The target is tetraacyldisaccharide 4'-kinase from Pseudomonas, possibly a single domain of it.

Target sequence: TDREDGFAFQLLPTELVNLASGERRPLDHFPPGQALHAVAGIGNPQRFFKTLETLHWRPIPHGFADHAEYSAQALNFTPSLPVVMTEKDAVKCRAFAAPDWWYLVVD

Starting binder: NAYERIKGKIDPSLSYEEQLKQAKAIKQKYENAYADKLINGGPLDEKTRDYYRNSLYAADDIINELQRKIKAQQ

The two are predicted to dock like this:
């Protein structure tokens, strides 16, 4: 073990990826205070939503069960704001992604 | 707790389908109110943020629970 015995490794956000275009953007693509819709599976949604808050964004949380149907209608939130989700959830949504939907890359 | 507070707004004598409509309407009301605060308000204190987050979590739990019950009837 070189240095793993006394340290915990944290997954850290690194960039945003647009679901529709595949375009990658740095985290400052959204300014501090940006209101957005945050989508996560309900197994561990609080961790994801809290991560977005540490980036100084203002997420409106949306939790979906494992059996939930992800669809364009289900994610057509009001008011209209950017949507940010986990990479895992993005896989489920790619086929019907709207232009302002992003996933957060974490290392 | 937030689950009991939100569940208490739903008429338990209705069919699961009708309860789901109520749960979705309740969720939308909290989403609209919270979005207004996030877009038009200044800093949010932790208590207000927790109130809205927990209300939205509860609404989603109830919606997911009702969807599961409806599917089990089919």
């Amino acid at each position: 073990t070189d240095r793993e015995d006394g340290f915990a490794f944290q997954l850290l956000p690194t960039e945003l990826v647009n679901l529709a275009s595949g375009e990658r953007r740095p985290l400052d693509h959204f300014p501090p205070g940006q209101a957005l819709h945050a989508v996560a599976g309900i197994g561990n949604p609080q961790r994801f939503f809290k991560t977005l808050e540490t980036l100084h964004w203002r997420p409106i949380p949306h939790g979906f069960a494992d059996h939930a149907e992800y669809s364009a209608q289900a994610l057509n939130f009001t008011p209209s704001l950017p949507v940010v989700m986990t990479e895992k959830d993005a896989v489920k949504c790619r086929a019907f992604a709207a232009p302002d939907w992003w996933y957060l890359v974490v290392d | 707790n937030a689950y009991e507070r939100i569940k208490g707004k739903i008429d338990p004598s209705l069919s699961y389908e009708e309860q789901l409509k109520q749960a979705k309407a309740i969720k939308q009301k909290y989403e609209n109110a919270y979005a207004d605060k996030l877009i038009n308000g200044g800093p949010l204190d932790e208590k207000t943020r927790d109130y809205y987050r927990n209300s939205l979590y509860a609404a989603d739990d109830i919606i997911n629970e009702l969807q599961r019950k409806i599917k089990a009837q089919q």

All structures and effects on binding here are computed predictions, not measurements.

Round 1 tests Y34F/L38E on the starting design, the initial reference. Binder Tyr34 grazes target Pro59, Ile60 and Pro61, while Leu38 packs against target Arg58 and Ile60 and hydrogen-bonds to Arg58 through a backbone group. The pair produces much looser predicted binding. No reliable pose emerges. A charge beside Ile60 may be costly, though the replacements are not separated.

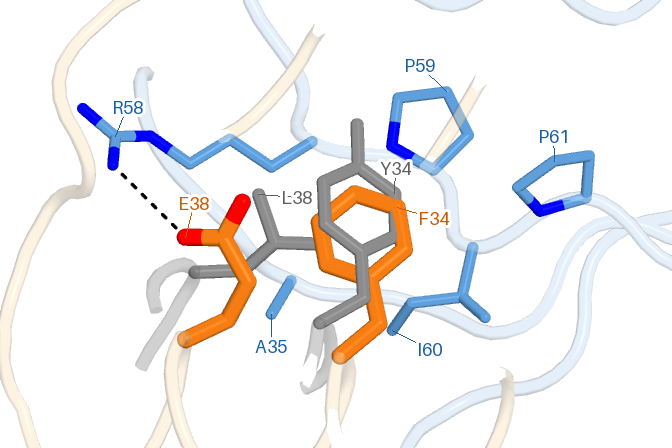
Y34F/L38E near target Arg58, Pro59, Ile60 and Pro61, with old side chains gray, new ones orange and target residues blue. Dashes in these pictures mark polar contacts in a single prediction; the description keeps to bonds found in a majority of the models.

Round 2 makes G41A/R49K/D60N/N64V. Binder Gly41 and Arg49 skim target Arg58 and Glu53, respectively, Asp60 hydrogen-bonds to the target's Gly63 backbone, and Asn64 rests on target Ala65. Predicted affinity declines from the reference. Asn60 and Val64 keep the packing, but hydrogen bonds to target Gly63 and Thr78 disappear, perhaps outweighing new contacts with target Pro79 and Glu69.

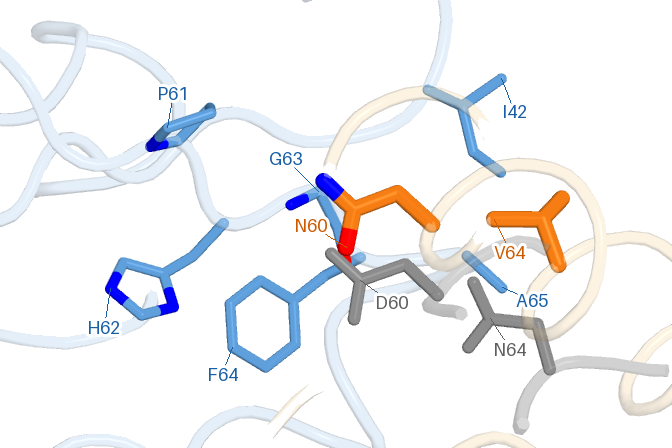
D60N and N64V beside target Pro61 through Ala65.

Round 3 tries P43V/R53T. Binder Pro43 brushes target Arg58, and Arg53 forms a salt bridge with target Glu53. The variant should bind less tightly than the reference. It adopts a different pose, with Val43 making no lasting contact and Thr53 just reaching target Thr78. The salt bridge may have helped orient the binder.

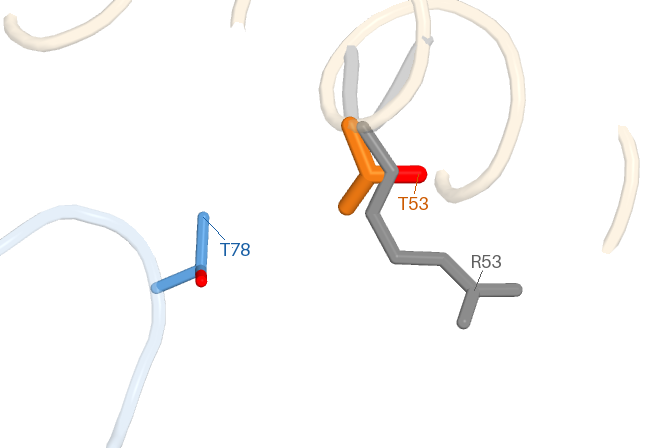
R53T near target Thr78, with the old binder laid onto the new pose.

Round 4 applies R53N alone, replacing the same partner of target Glu53. This mutant should bind far less avidly than the reference. Its placement is uncertain, suggesting that the starting design depends on arginine's reach or charge.

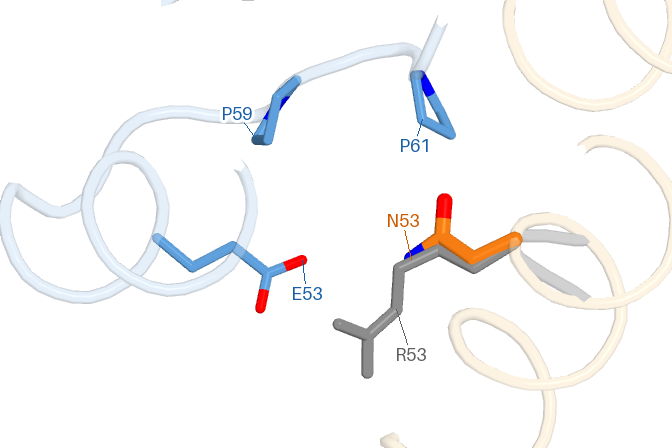
R53N near target Glu53, Pro59 and Pro61, laid onto the earlier pose.

Round 5 combines L38N/L56M, replacing binder leucines that lie against target Arg58 and Ile60, and against target Pro61, respectively. The probable effect is a severe impairment of binding. There is no dependable pose, possibly because a polar amide or a more flexible chain fits this nonpolar patch poorly.

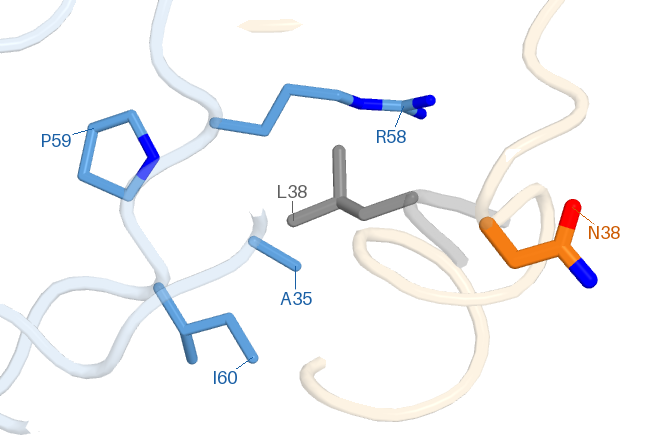
L38N beside target Ala35, Arg58, Pro59 and Ile60.

Round 6 introduces G42D at a binder loop glycine that lightly touches target Arg58. Given this replacement, the binder will likely bind much better, and it becomes the reference. Asp42 has no steady target partner, so contacts do not explain the gain. It might restrain the loop or feel Arg58's charge from a distance.

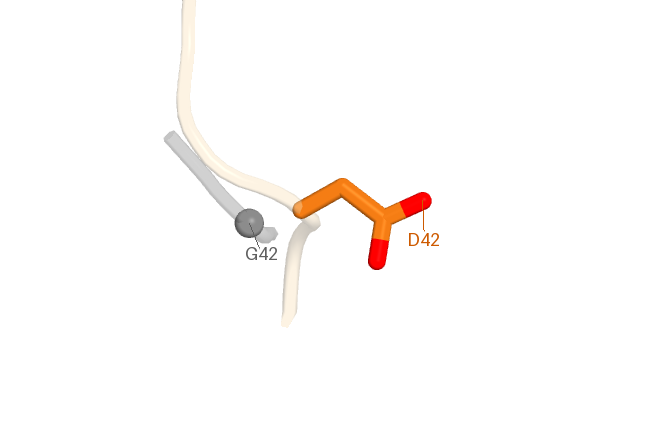
G42D, with no target residue close enough to draw.

Round 7 makes E31V/N32D/L44I/D60N. Binder Glu31 hydrogen-bonds to target His62, Asn32 grazes target Thr78 and Pro79, Leu44 has no regular partner, and Asp60 bonds to the target's Gly63 backbone. The set produces tighter predicted binding, and all four are carried forward. Val31 packs on target Ile60, Asn60 bonds to the target's Pro61 backbone while lying against His62 and Gly63, and binder Leu38 also reaches target Ala35. Asp32 and Ile44 change little. Better coverage of this strand is a plausible cause, but no replacement is isolated, and D60N also featured in round 2's decline.

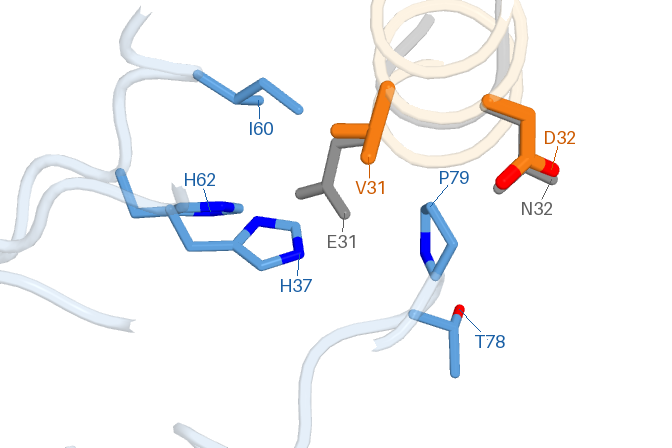
E31V and N32D among target His37, Ile60, His62, Thr78 and Pro79.

Round 8 tests L56A, shortening the binder side chain that sits on target Pro61. Predicted affinity falls sharply from the reference. Ala56 still touches Pro61, but a methyl group presumably covers too little of the ring or gives the binder's helices less support.

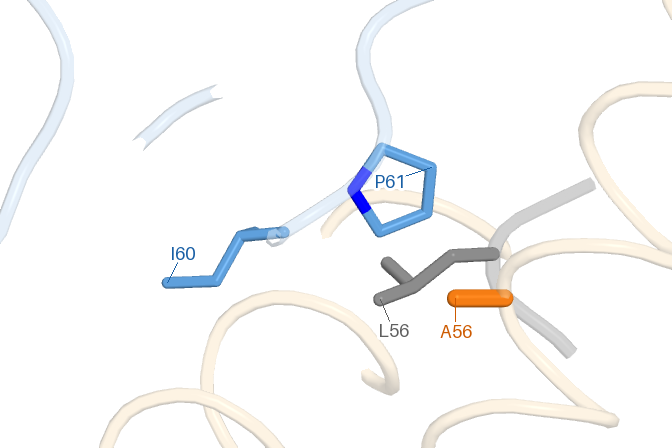
L56A beside target Ile60 and Pro61.

Round 9 tries N40K/R53N. Binder Asn40 has no steady contact, and Arg53 still pairs with target Glu53. The variant should bind more tightly, and it becomes the reference. Asn53 hydrogen-bonds to Glu53, while Lys40 finds no partner. Given round 4, asparagine's value seems to depend on context: the intervening replacements may hold the pose without the salt bridge, or Lys40 may help indirectly.

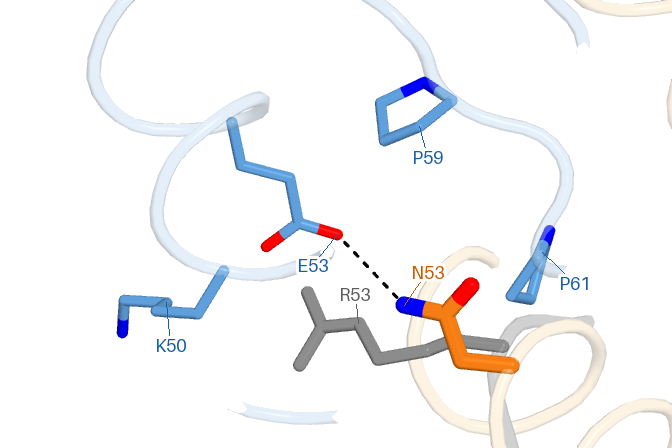
R53N near target Lys50, Glu53, Pro59 and Pro61.

Round 10 pairs V31I/L38R. Both original binder residues pack on target Ile60, and Leu38 also meets target Ala35 and Arg58. The mutant should bind far less avidly than the reference. No trustworthy pose results. Arginine could be repelled by target Arg58, and isoleucine could crowd Ile60.

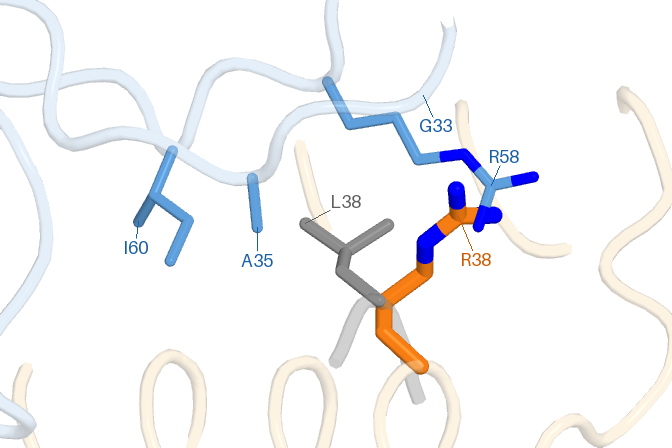
L38R near target Ala35, Arg58 and Ile60, laid onto the earlier pose.

Round 11 tests V31I/N60D, altering binder Val31 on target Ile60 and binder Asn60, which bonds to the target's Pro61 backbone. A major impairment of binding is probable. The pose is again unresolved. Proline's backbone can only accept hydrogen bonds, and aspartate cannot donate one as asparagine does, although Ile31 may share the blame.

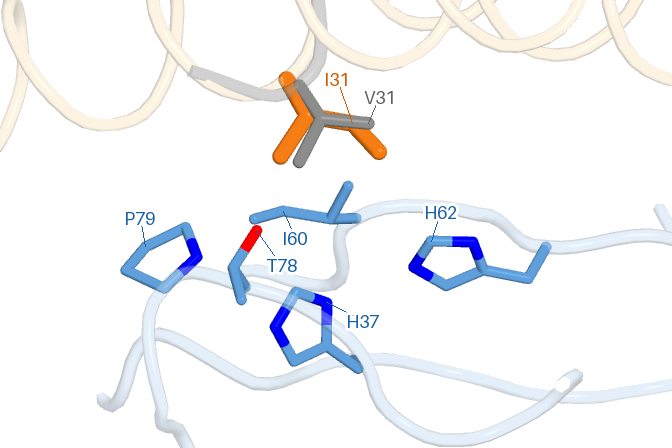
V31I near target His37, Ile60 and His62, laid onto the earlier pose.

Round 12 makes K37Y/N64M. Binder Lys37 has no stable contact, while Asn64 bonds to the target's Gly63 backbone and packs on Phe64 and Ala65. With these, the binder will likely bind about as before, so the reference stands. Tyr37 stays unengaged, and Met64 keeps the packing without the hydrogen bond. That bond may be dispensable, or offset by new packing on target Glu53, Arg58 and Ile60.

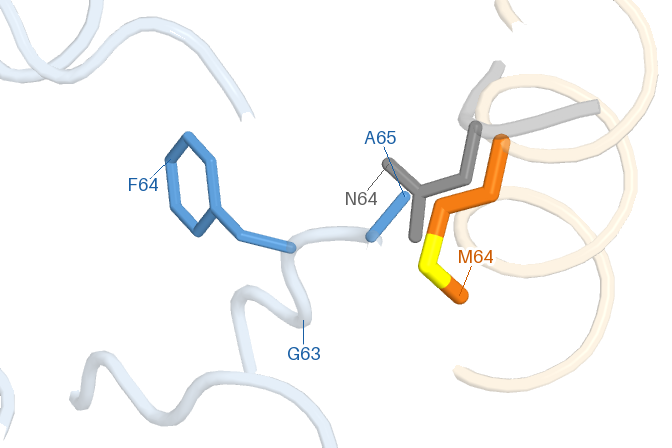
N64M beside target Gly63, Phe64 and Ala65.

Round 13 combines D42E/N60D. Binder Asp42 now skims target Arg58, and Asn60 lies along target Pro61, His62 and Gly63. The pair produces far looser predicted binding. The pose shifts, neither new residue holds a contact, and binder Asn64 loses target Gly63 and Phe64. As in round 11, the missing amide is a likely cause, though Glu42 is not cleared.

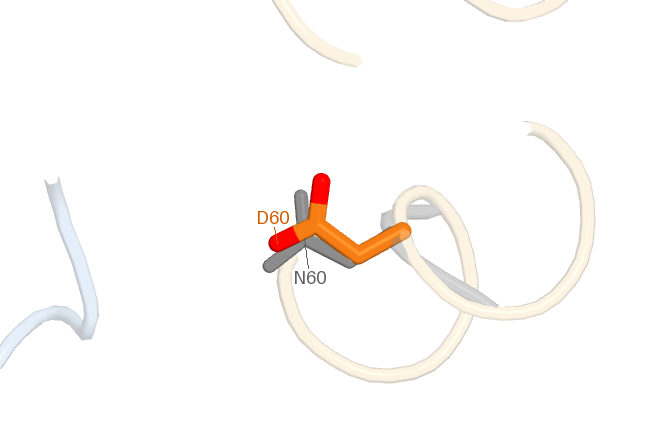
N60D, with the old binder laid onto the new pose and no target residue close enough to draw.

Round 14 tries A35Q/I39L, where binder Ala35 packs on target Pro79 and Ile39 on target Leu81. Affinity is predicted to decline from the reference. Gln35 touches both Pro79 and target Ile60, but Leu39 loses Leu81, and the shifted pose gives up hydrogen bonds to target His62 and Thr78. The larger glutamine may push the helix out of place.

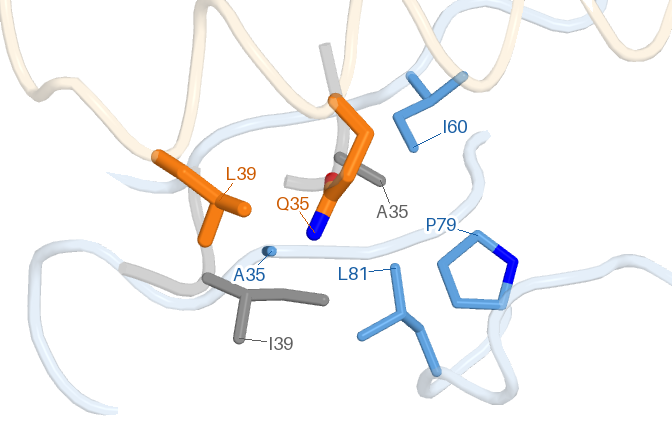
A35Q/I39L near target Ala35, Ile60, Pro79 and Leu81.

Round 15 makes K37Y/G41I/N64D/K71R. Binder Lys37 is unengaged, Gly41 and Lys71 graze target Arg58 and His67, respectively, and Asn64 meets target Gly63 through Ala65. The variant should bind about as well as the reference, which is retained. Ile41 gains a backbone hydrogen bond with Arg58, and salt bridges link binder Asp42 to Arg58 and Arg71 to target Asp66 and Glu69. Asp64 keeps only Ala65, and packing on target Ala35 and Leu81 is lost, so gains and losses may cancel.

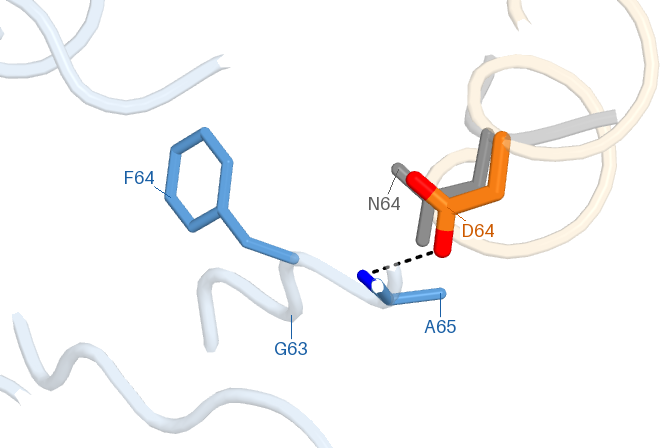
N64D beside target Gly63, Phe64 and Ala65.

Round 16 tests K27E/L38P/R49K/Y57H. Binder Lys27 hydrogen-bonds to target His62, Leu38 covers target Ala35, Arg58 and Ile60, Arg49 brushes target Glu53, and Tyr57 packs on target Gln46, Phe49 and Pro61. The mutant should bind much less avidly than the reference. No convincing pose forms. Proline may distort the helix and histidine offers less surface than tyrosine, but the causes cannot be separated.

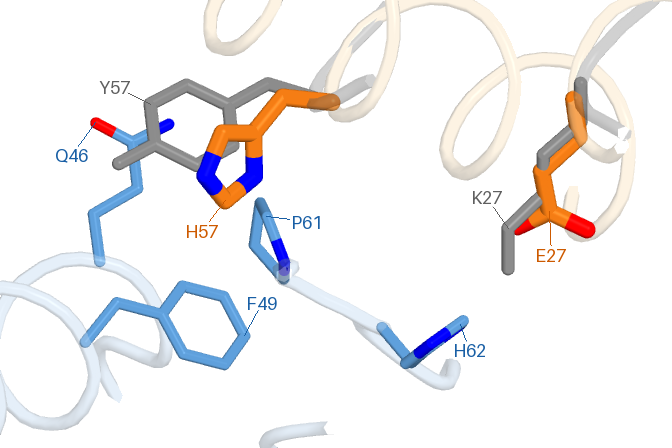
K27E and Y57H near target Gln46, Phe49, Pro61 and His62, laid onto the earlier pose.

Round 17 tries K27V/D32F/L38M/R68G. Binder Lys27 and Leu38 hold those same contacts, Asp32 skims target Thr78 and Pro79, and Arg68 skims target Ala65. Binding is probably greatly impaired. The pose is undetermined, and although methionine is a mild substitute for leucine, the lost lysine or a helix-loosening glycine could also be responsible.

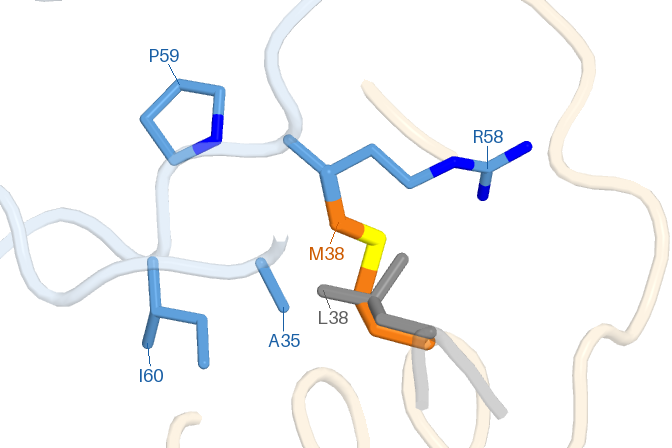
L38M beside target Ala35, Arg58, Pro59 and Ile60.

Round 18 pairs K27L/K71E, replacing the binder lysines that bond to target His62 and graze target His67. Given these, the binder will likely bind much worse. Neither new residue keeps a contact, and binder Leu38 and Asn64 lose some of theirs. The His62 bond may steady the pose, or Glu71 may be repelled by target Asp66 and Glu69.

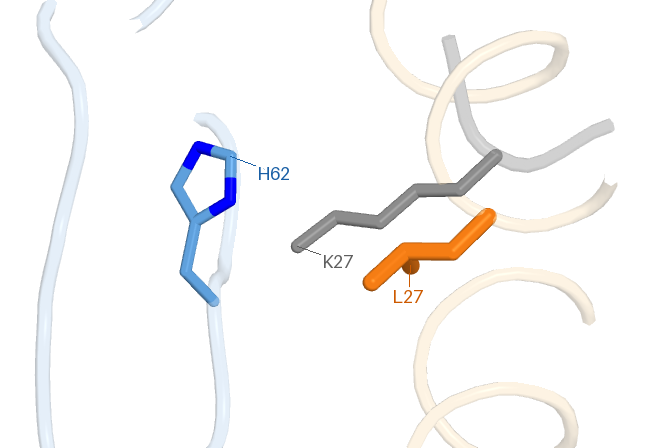
K27L beside target His62.

The best design is the round 9 reference, carrying E31V/N32D/N40K/G42D/L44I/R53N/D60N. It has a confidently modelled interface and is predicted to bind far better than the start.

Final binder: NAYERIKGKIDPSLSYEEQLKQAKAIKQKYVDAYADKLIKGDPIDEKTRDYYNNSLYAANDIINELQRKIKAQQ

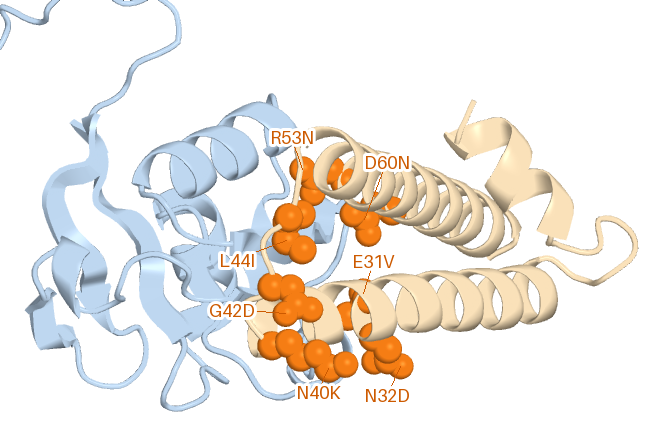
The final complex, with the target pale blue, the binder pale orange and side chains that differ from the start as orange spheres.

The predictions favor nonpolar cover along the target's Arg58 to Pro61 strand, supplied by binder Val31, Leu38 and Leu56. Alongside it, they favor aromatic Tyr57 against target Phe49, small Ala35 against target Pro79, and Ile39 against target Leu81. The preferred polar links run from binder Lys27 to target His62, Gln28 to target Thr78, Asn60 to the target's Pro61 backbone, and position 53 to target Glu53, using arginine in the starting context and asparagine in the final one. Binder Asp42 gives the clearest predicted gain from a single replacement, despite little direct contact, while positions 37 and 64 appear tolerant.

The predictions argue against shrinking binder Leu56, returning position 60 to aspartate, or replacing Lys27 or Leu38, though only the first is tested alone. Extra salt bridges at the edge bring no predicted advantage when nonpolar packing is lost with them.